A phenylalanine on one of the target's helices offers its ring to a binder, in a site that also takes in a neighbouring helix, strands and loops. The target is an acetyltransferase from Pseudomonas, possibly just one domain of it.

Target sequence: MNIKRIFFGFLSANLSTQRVIWPISKQFWKASLGAMGNNVRILRGTKAISPSNIRLGENVYIGERCALYGYANITVGQNTLIAREVIILTRNHIFSSLDSPIRDQGYSVSPVTIEEDVWVGARVTILPGVTIGKGSVVAAGSVVTKDIPKYSIVAGIPARQVKSRLEQ

The starting design is a helical minibinder of 84 residues: MKEMEEFFSDLDPKEKKAQMTRVMTGVVKGSLKDINEEYGLSPELIKETEEAIEKLQSPEVSFEDKKEIFMETVYKLALVLANN

Computed backbone of the complex, before any changes:
């Protein structure tokens, strides 16, 4: 049994996320992303499509098994925390015609912006075209369908404002 | 390699190979610099890695050979990390 073959199998399965190999995985993300700030961490299992459209600010944390679909720009502001299993979408099927199958109607794309100092809880889904304002908190399991004002606490499916951090 | 191919799945095959080659080169260059600064690499490994970078940048090296060179080079650098 060849130790090189076992190790390569491990690397190919875990290229993006293993703590032991993070110094190398970091270079992979740095070379692939449109921008990557200092002190970024991206945990194992997280994947991206079209990473050249994805920009991460400094001190950004992206948890395990996230999916970043960069069909349009995804921008994540500095100090933002993205928990595990978050999904960011930037395109939709078009379905405006009843005369042909949805699969044949193409796509629309819209960017997603997550501003600085945001906390996105585990298993949140963010729909195309959404901006999440500075300092907001998105409760775990929420589906964000509309822009979230700065300093908001939102929850639910679809996400609704529960509270503003600007209020006492 | 499978994750890298998925990253660029939106590109046509020729552009996908070009982007994968650029990323492979960037990974080896960046990893050589950072790991050497933190842990210090043997002169032999530095030289081998620099030669790998030259091959990754050569138009005369096939894409399939570049993938093999990349994987072997990353393996050697990863062993340094595992032993520190």
């Amino acid at each position: 049994m060849n130790i090189k073959r076992i190790f390569f199998g491990f690397l190919s399965a875990n290229l993006s996320t293993q703590r032991v190999i993070w110094p190398i995985s970091k270079q992979f993300w740095k070379a692939s992303l449109g921008a990557m700030g200092n002190n970024v961490r991206i945990l194992r299992g997280t994947k991206a499509i079209s990473p050249s459209n994805i920009r991460l600010g400094e001190n950004v944390y992206i948890g395990e098994r996230c999916a970043l679909y960069g069909y349009a720009n995804i921008t994540v502001g500095q100090n933002t925390l993205i928990a595990r299993e978050v999904i960011i979408l930037t395109r939709n099927h078009i379905f405006s015609s009843l005369d042909s199958p949805i699969r044949d109607q193409g796509y629309s794309v819209s960017p997603v912006t997550i501003e600085e100092d945001v906390w996105v809880g585990a298993r949140v889904t963010i729909l195309p075209g959404v901006t999440i304002g500075k300092g907001s908190v998105v409760a775990a399991g929420s589906v964000v369908t509309k822009d979230i004002p700065k300093y908001s606490i939102v929850a639910g499916i679809p996400a609704r404002q529960v509270k503003s951090r600007l209020e006492q | 390699m499978k994750e890298m191919e998925e990253f660029f799945s939106d590109l046509d095959p020729k552009e996908k190979k070009a982007q994968m080659t650029r990323v492979m080169t960037g990974v080896v260059k960046g990893s050589l610099k950072d790991i050497n600064e933190e842990y210090g690499l043997s002169p032999e490994l530095i030289k081998e890695t620099e030669e790998a970078i030259e091959k990754l940048q050569s138009p005369e090296v096939s894409f399939e050979d570049k993938k093999e060179i990349f994987m072997e080079t990353v393996y050697k650098l990863a062993l340094v990390l595992a032993n520190n």

All structures here are computed, and the effect of each change is inferred from those predictions rather than measured. Each candidate makes one change to the running best and is compared with it.

Q: Asp10, in a binder loop, hydrogen bonds to the target's Ser50. What does Asp10Ser do?

A: It is predicted to diminish binding. The candidate has no reliable pose, so its contacts are unknown. Serine can also hydrogen bond, but may lack the reach or charge that suits this spot.

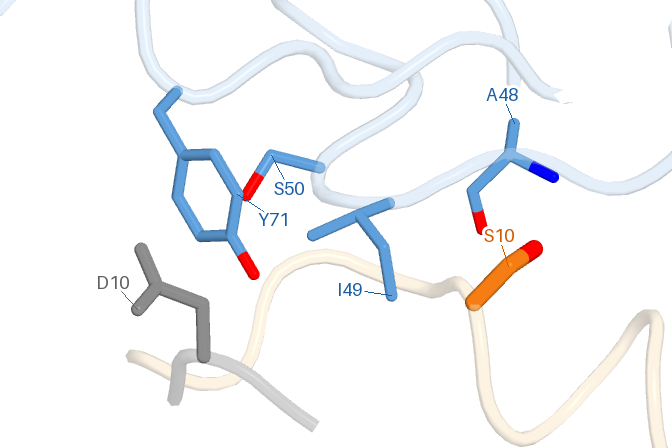
Asp10Ser laid onto the earlier design's pose near target Ile49, Ser50 and Tyr71, with the old side chain gray, the new one orange and target residues blue. The close-ups each come from a single predicted structure, whose polar contacts are dashed; the text follows the consensus of the predictions, so the two can differ.

Q: Leu81, on the binder's fourth helix, rests against the target's Pro23 and Ile24. How does Leu81Lys fare?

A: Predicted binding falls sharply, and no trustworthy pose emerges. Those target residues are nonpolar, so a charged amine would probably give up water without finding a partner.

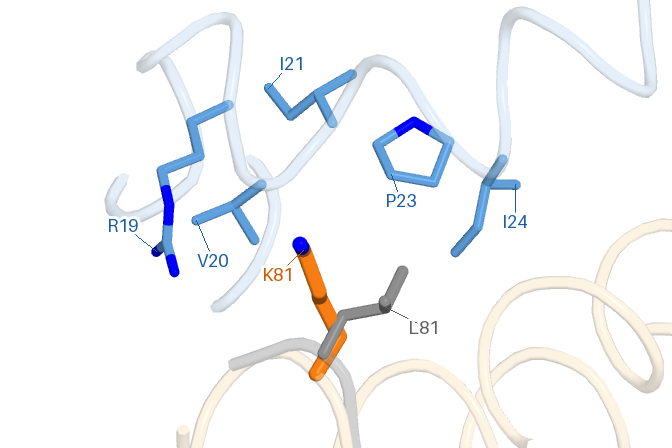
Leu81Lys near target Val20, Pro23 and Ile24.

Q: What about Leu81Ile, at the same contact with target Pro23 and Ile24?

A: Predicted binding is about unchanged, and leucine stays. Isoleucine keeps these contacts, adds target Val20 and makes a backbone hydrogen bond to target Arg19. Elsewhere, binder Ile35 leaves target Ile24 and binder Tyr75 leaves target Lys4. A branched hydrocarbon of the same size seems to serve equally well.

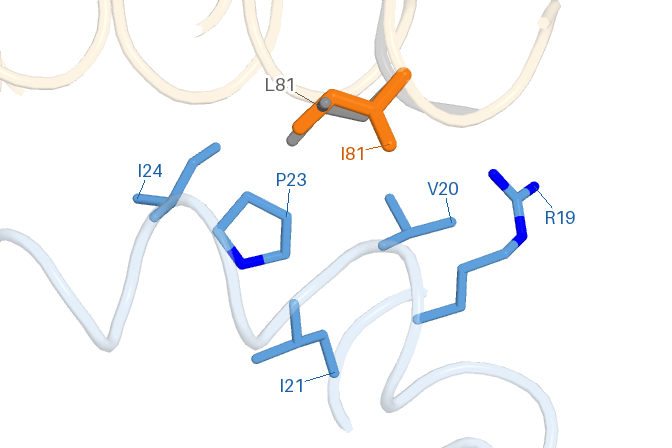
Leu81Ile with target Arg19, Val20, Pro23 and Ile24.

Q: The binder's Phe8, on its first helix, lies against the target's Pro51. What follows from Phe8Ala?

A: The change is predicted to diminish binding greatly, leaving the binder's placement uncertain. Aromatic rings pack well against proline, and a methyl group presumably cannot fill that space.

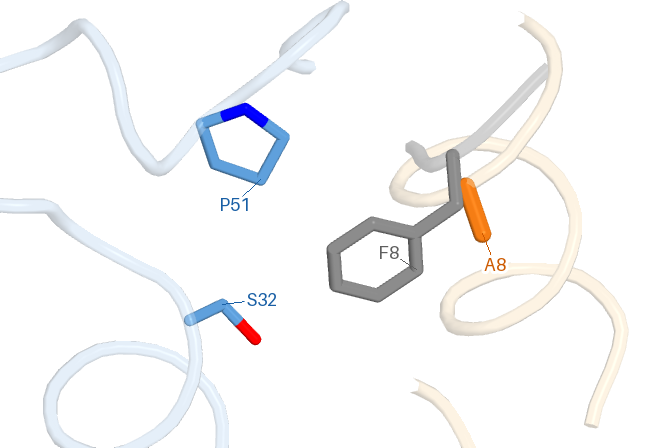
Phe8Ala near target Ser32 and Pro51.

Q: Next door, the binder's Phe7 touches target Phe28, Trp29, Lys47, Ala48 and Pro51, and hydrogen bonds to Ser50, backbone to backbone. What happens with Phe7Leu?

A: Binding is predicted to diminish. Leucine keeps the backbone bond and target Phe28, Ala48 and Pro51, but loses Trp29 and Lys47. Binder Glu72 gains packing against target Lys4, while binder Phe8 comes away from Pro51. Leucine's particular shape may disturb that neighbour.

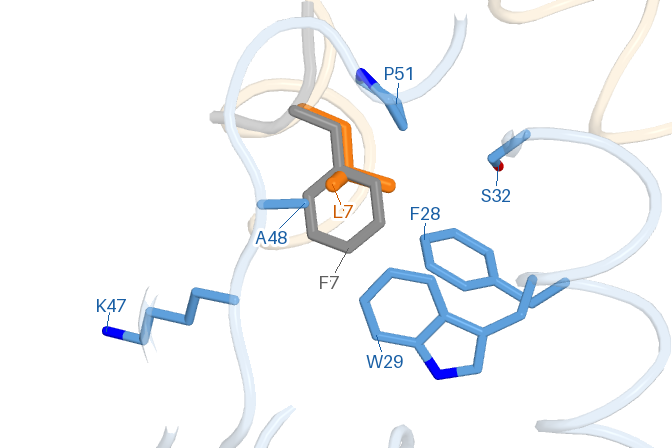
Phe7Leu with target Phe28, Trp29, Lys47, Ala48 and Pro51.

Q: Gly30, on the binder's second helix, only grazes the target's Gln27. Where does Gly30Lys lead?

A: To a large drop in predicted binding, with no dependable pose. Glycine has no side chain, so its faint contact may mark a close approach that leaves no room for lysine.

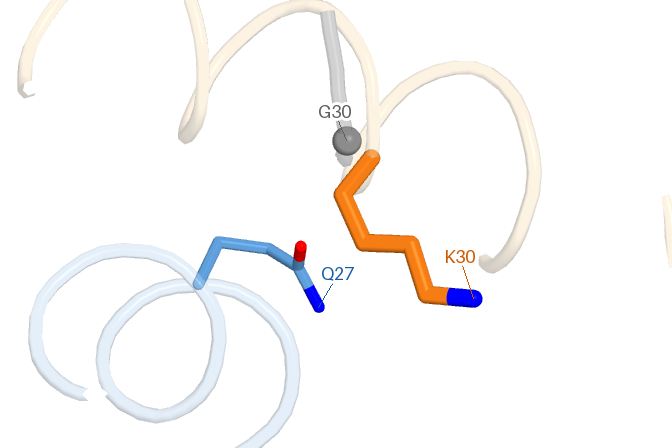
Gly30Lys near target Gln27.

Q: Return to binder Phe7, with its ring among target Phe28, Trp29, Lys47, Ala48 and Pro51. What does Phe7Ala do?

A: It is predicted to boost binding and joins the running best. Alanine keeps just Pro51 and the backbone bond to Ser50. Binder Glu68 gains a salt bridge to target Lys4, and binder Tyr75 reaches target Leu11. Lost are the links from binder Asp10, Asp34 and Ile35 to target Ser50, Lys26 and Ile24, respectively. Perhaps a small side chain lets the binder settle in a way that neither phenylalanine nor leucine allows.

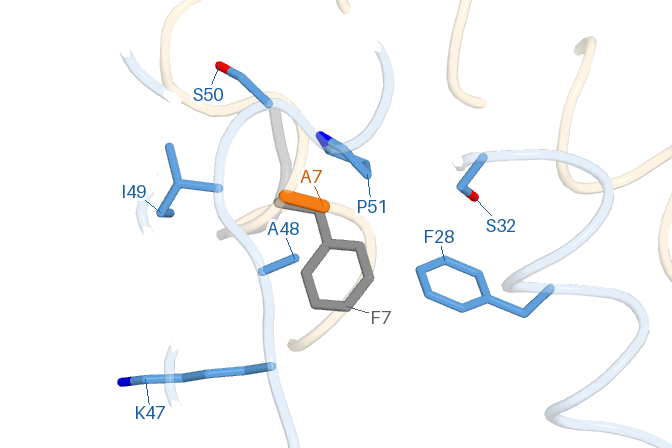
Phe7Ala with target Phe28, Lys47, Ala48, Ser50 and Pro51.

Q: In this running best, binder Asp10 lies against the target's Tyr71. How does Asp10Met compare?

A: Predicted binding diminishes. Methionine also touches Tyr71, and binder Ile35 regains target Ile24, so the contacts do not explain the decline. Both methionine and serine remove a negative charge, which may matter in this loop.

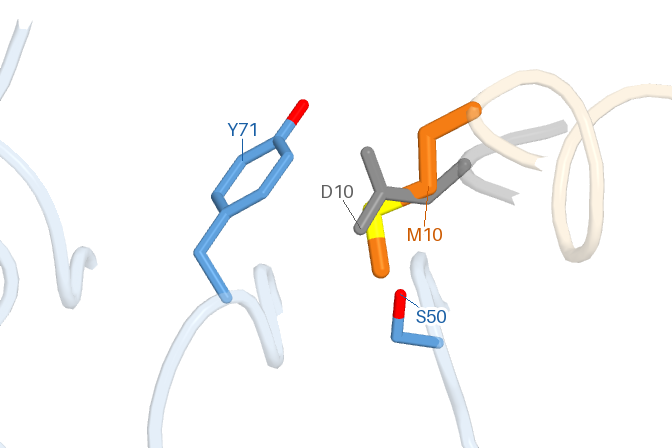
Asp10Met with target Ser50 and Tyr71.

Q: Binder Gly30 still just brushes target Gln27. What comes of Gly30Gln?

A: This is predicted to diminish binding severely, and the pose is too uncertain to read. Glutamine is neutral yet fares like lysine, which points to bulk rather than charge.

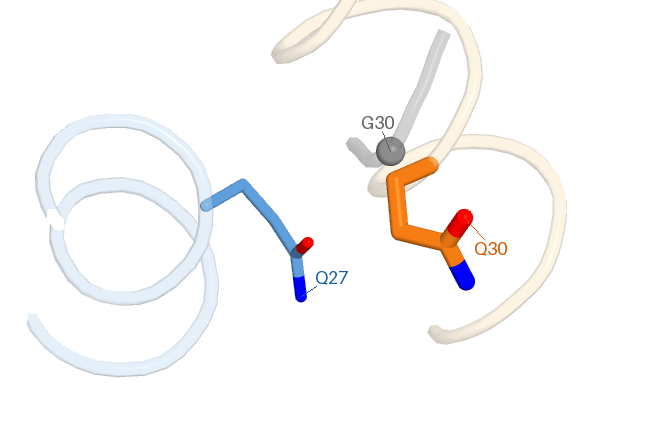
Gly30Gln near target Gln27.

Q: Val23, on the binder's second helix, sits against the target's Phe28 and Ala31. What is the effect of Val23Ile?

A: A steep loss of predicted binding. Isoleucine keeps both partners and adds target Ser32, while binder Ile35 picks up target Ile24. The contacts alone do not account for this, though one extra carbon may overfill a snug space.

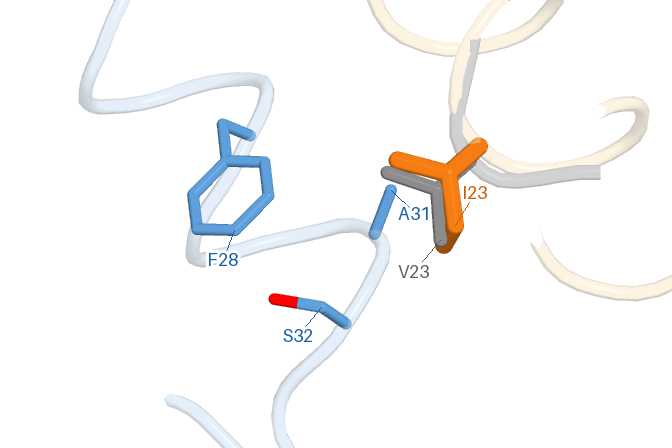
Val23Ile with target Phe28, Ala31 and Ser32.

Q: Binder Leu81 now touches target Val20, Pro23 and Ile24, with a backbone hydrogen bond to Arg19. How does Leu81Met do?

A: It is predicted to diminish binding, although all those contacts remain. Taken with isoleucine and lysine, this suggests that the patch prefers a compact, branched hydrocarbon to a long, flexible chain.

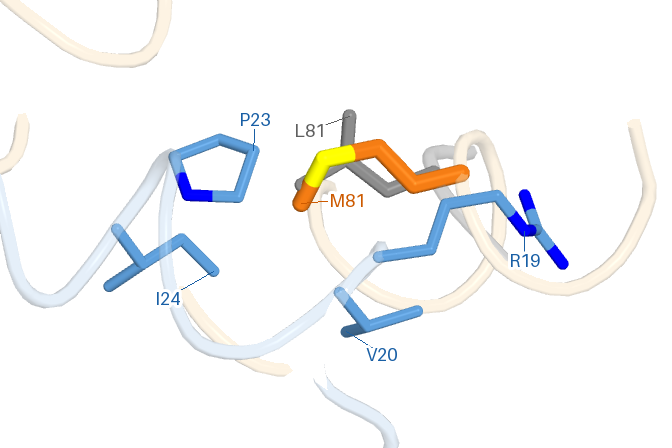
Leu81Met with target Arg19, Val20, Pro23 and Ile24.

Q: Ser31, on the binder's second helix, lightly touches the target's Pro23, Ile24 and Gln27. What does Ser31Phe bring?

A: Binding is predicted to diminish markedly. The ring packs against those same residues and binder Val23 reaches target Ser32, but binder Leu81 loses target Ile24. The added bulk probably crowds a patch that leucine already covers.

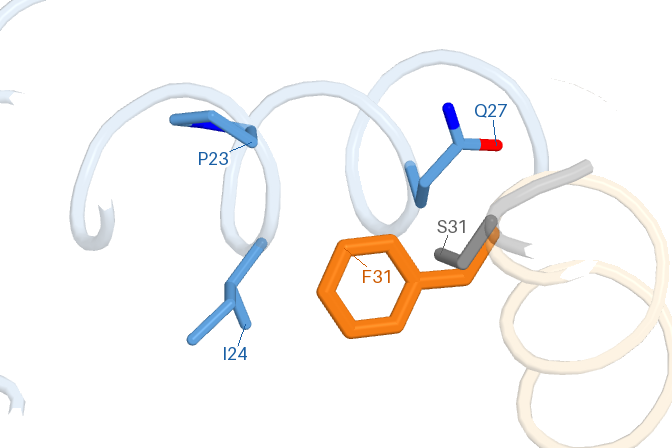
Ser31Phe with target Pro23, Ile24 and Gln27.

Q: One turn along, binder Asp34 hydrogen bonds to the target's Gln27. And Asp34His?

A: Predicted binding drops a long way. Histidine only skims target Pro23 and Gln27, without the hydrogen bond. Binder Leu79 gains target Leu11, but binder Glu68 loses its salt bridge to target Lys4. Aspartate's short carboxylate likely meets the glutamine amide in a geometry the ring cannot match.

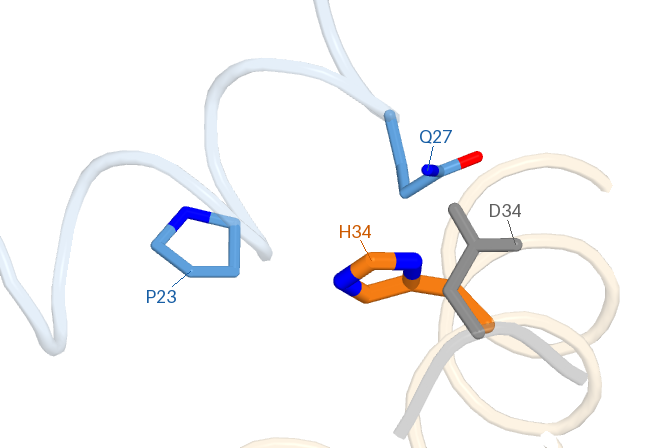
Asp34His with target Pro23 and Gln27.

Q: Met4, on the binder's first helix, leans on the target's Phe28. How does Met4Phe turn out?

A: The change is predicted to boost binding and is carried forward. Phe28 remains the partner, while binder Glu6 gains target Ile49 and binder Val23 gains target Ser32. A rigid aromatic ring plausibly fits against another ring better than flexible methionine does.

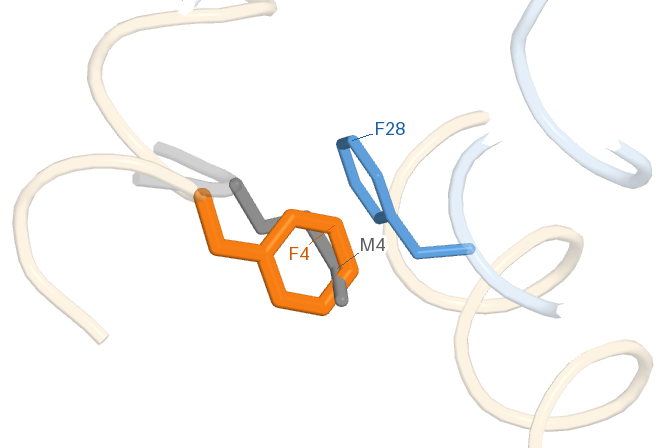
Met4Phe with target Phe28.

Q: Tyr75, on the binder's fourth helix, now contacts the target's Phe7, Leu11 and Leu15. What does Tyr75Phe do?

A: Predicted binding holds about level, so tyrosine remains. The new ring keeps target Phe7 and trades the leucines for target Phe10, and binder Leu81 loses its backbone bond to target Arg19. The hydroxyl appears dispensable on this nonpolar surface.

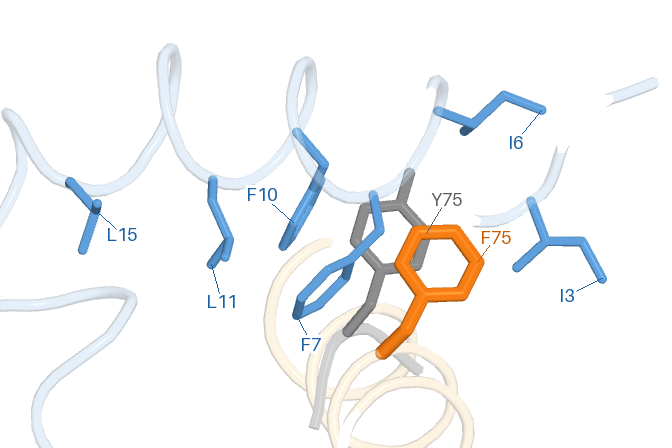
Tyr75Phe with target Phe7, Phe10, Leu11 and Leu15.

Q: On the same helix, binder Glu72 forms a salt bridge with target Lys4 and touches target Phe8. What happens when Glu72Lys reverses the charge?

A: There is little difference in predicted binding, and glutamate is retained. The lysine makes no lasting contact with the target. The salt bridge may be worth little because water competes for both of its charges.

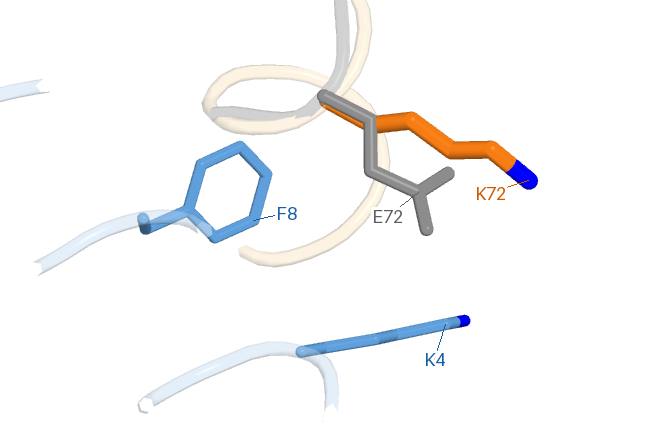
Glu72Lys with target Lys4 and Phe8.

Q: Gln19, on the binder's second helix, has no consistent contact with the target. What does Gln19Glu do?

A: It is predicted to boost binding and enters the running best. Glutamate only grazes target Ser52, but binder Met1 gains a backbone hydrogen bond to target Ser12, and binder Phe8 reaches target Phe28. So faint a direct contact explains little, and the benefit may come indirectly, through how the helices sit.

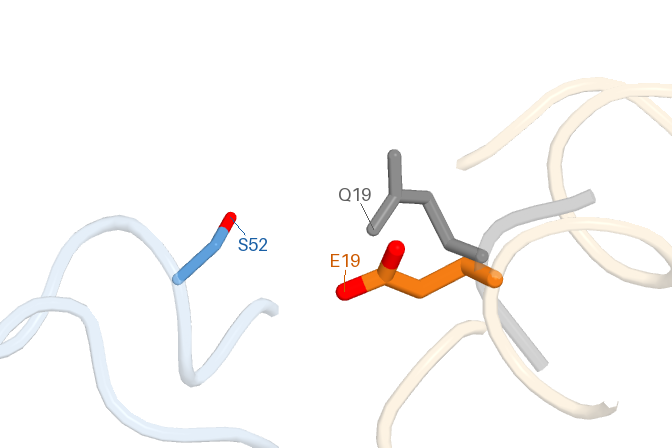
Gln19Glu near target Ser52.

The best design overall carries Met4Phe, Phe7Ala and Gln19Glu. It has a confidently modelled interface and is predicted to bind far better than the start.

Final sequence: MKEFEEAFSDLDPKEKKAEMTRVMTGVVKGSLKDINEEYGLSPELIKETEEAIEKLQSPEVSFEDKKEIFMETVYKLALVLANN

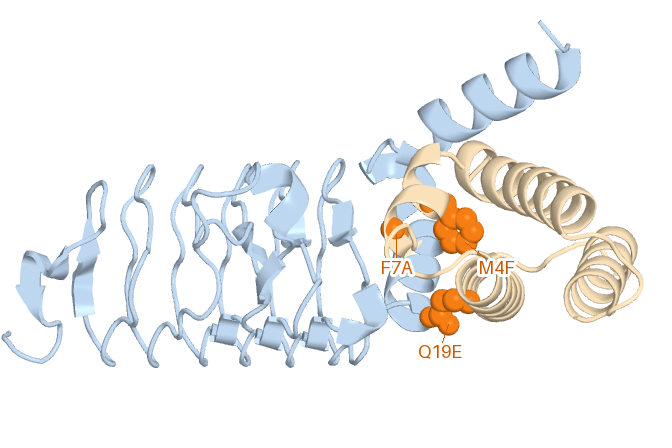
The whole final complex, target pale blue and binder pale orange, with side chains that differ from the start as orange spheres.

What, then, does this target want? The predictions favor nonpolar cover for its Phe28, supplied by binder Phe4, Phe8, Val23 and Val27, with aromatic rings at 4 and 8 and valine rather than isoleucine at 23. Binder Phe8 also covers target Pro51. At binder position 7 they favor alanine over leucine or phenylalanine, with the backbone bonded to target Ser50.

Along the binder's fourth helix, they favor leucine or isoleucine at 81 for target Pro23 and Ile24, and accept tyrosine or phenylalanine at 75 against target Phe7. Among the binder's polar residues, they favor Asp34 for its bond to target Gln27, along with Asp10 and Glu19, while the charge at 72 matters little.

The changes to avoid are bulk at binder positions 30 and 31, where the second helix passes target Gln27, lysine or methionine at 81, and loss of the ring at 8. At this site, the predictions appear to reward a close fit more than added contacts.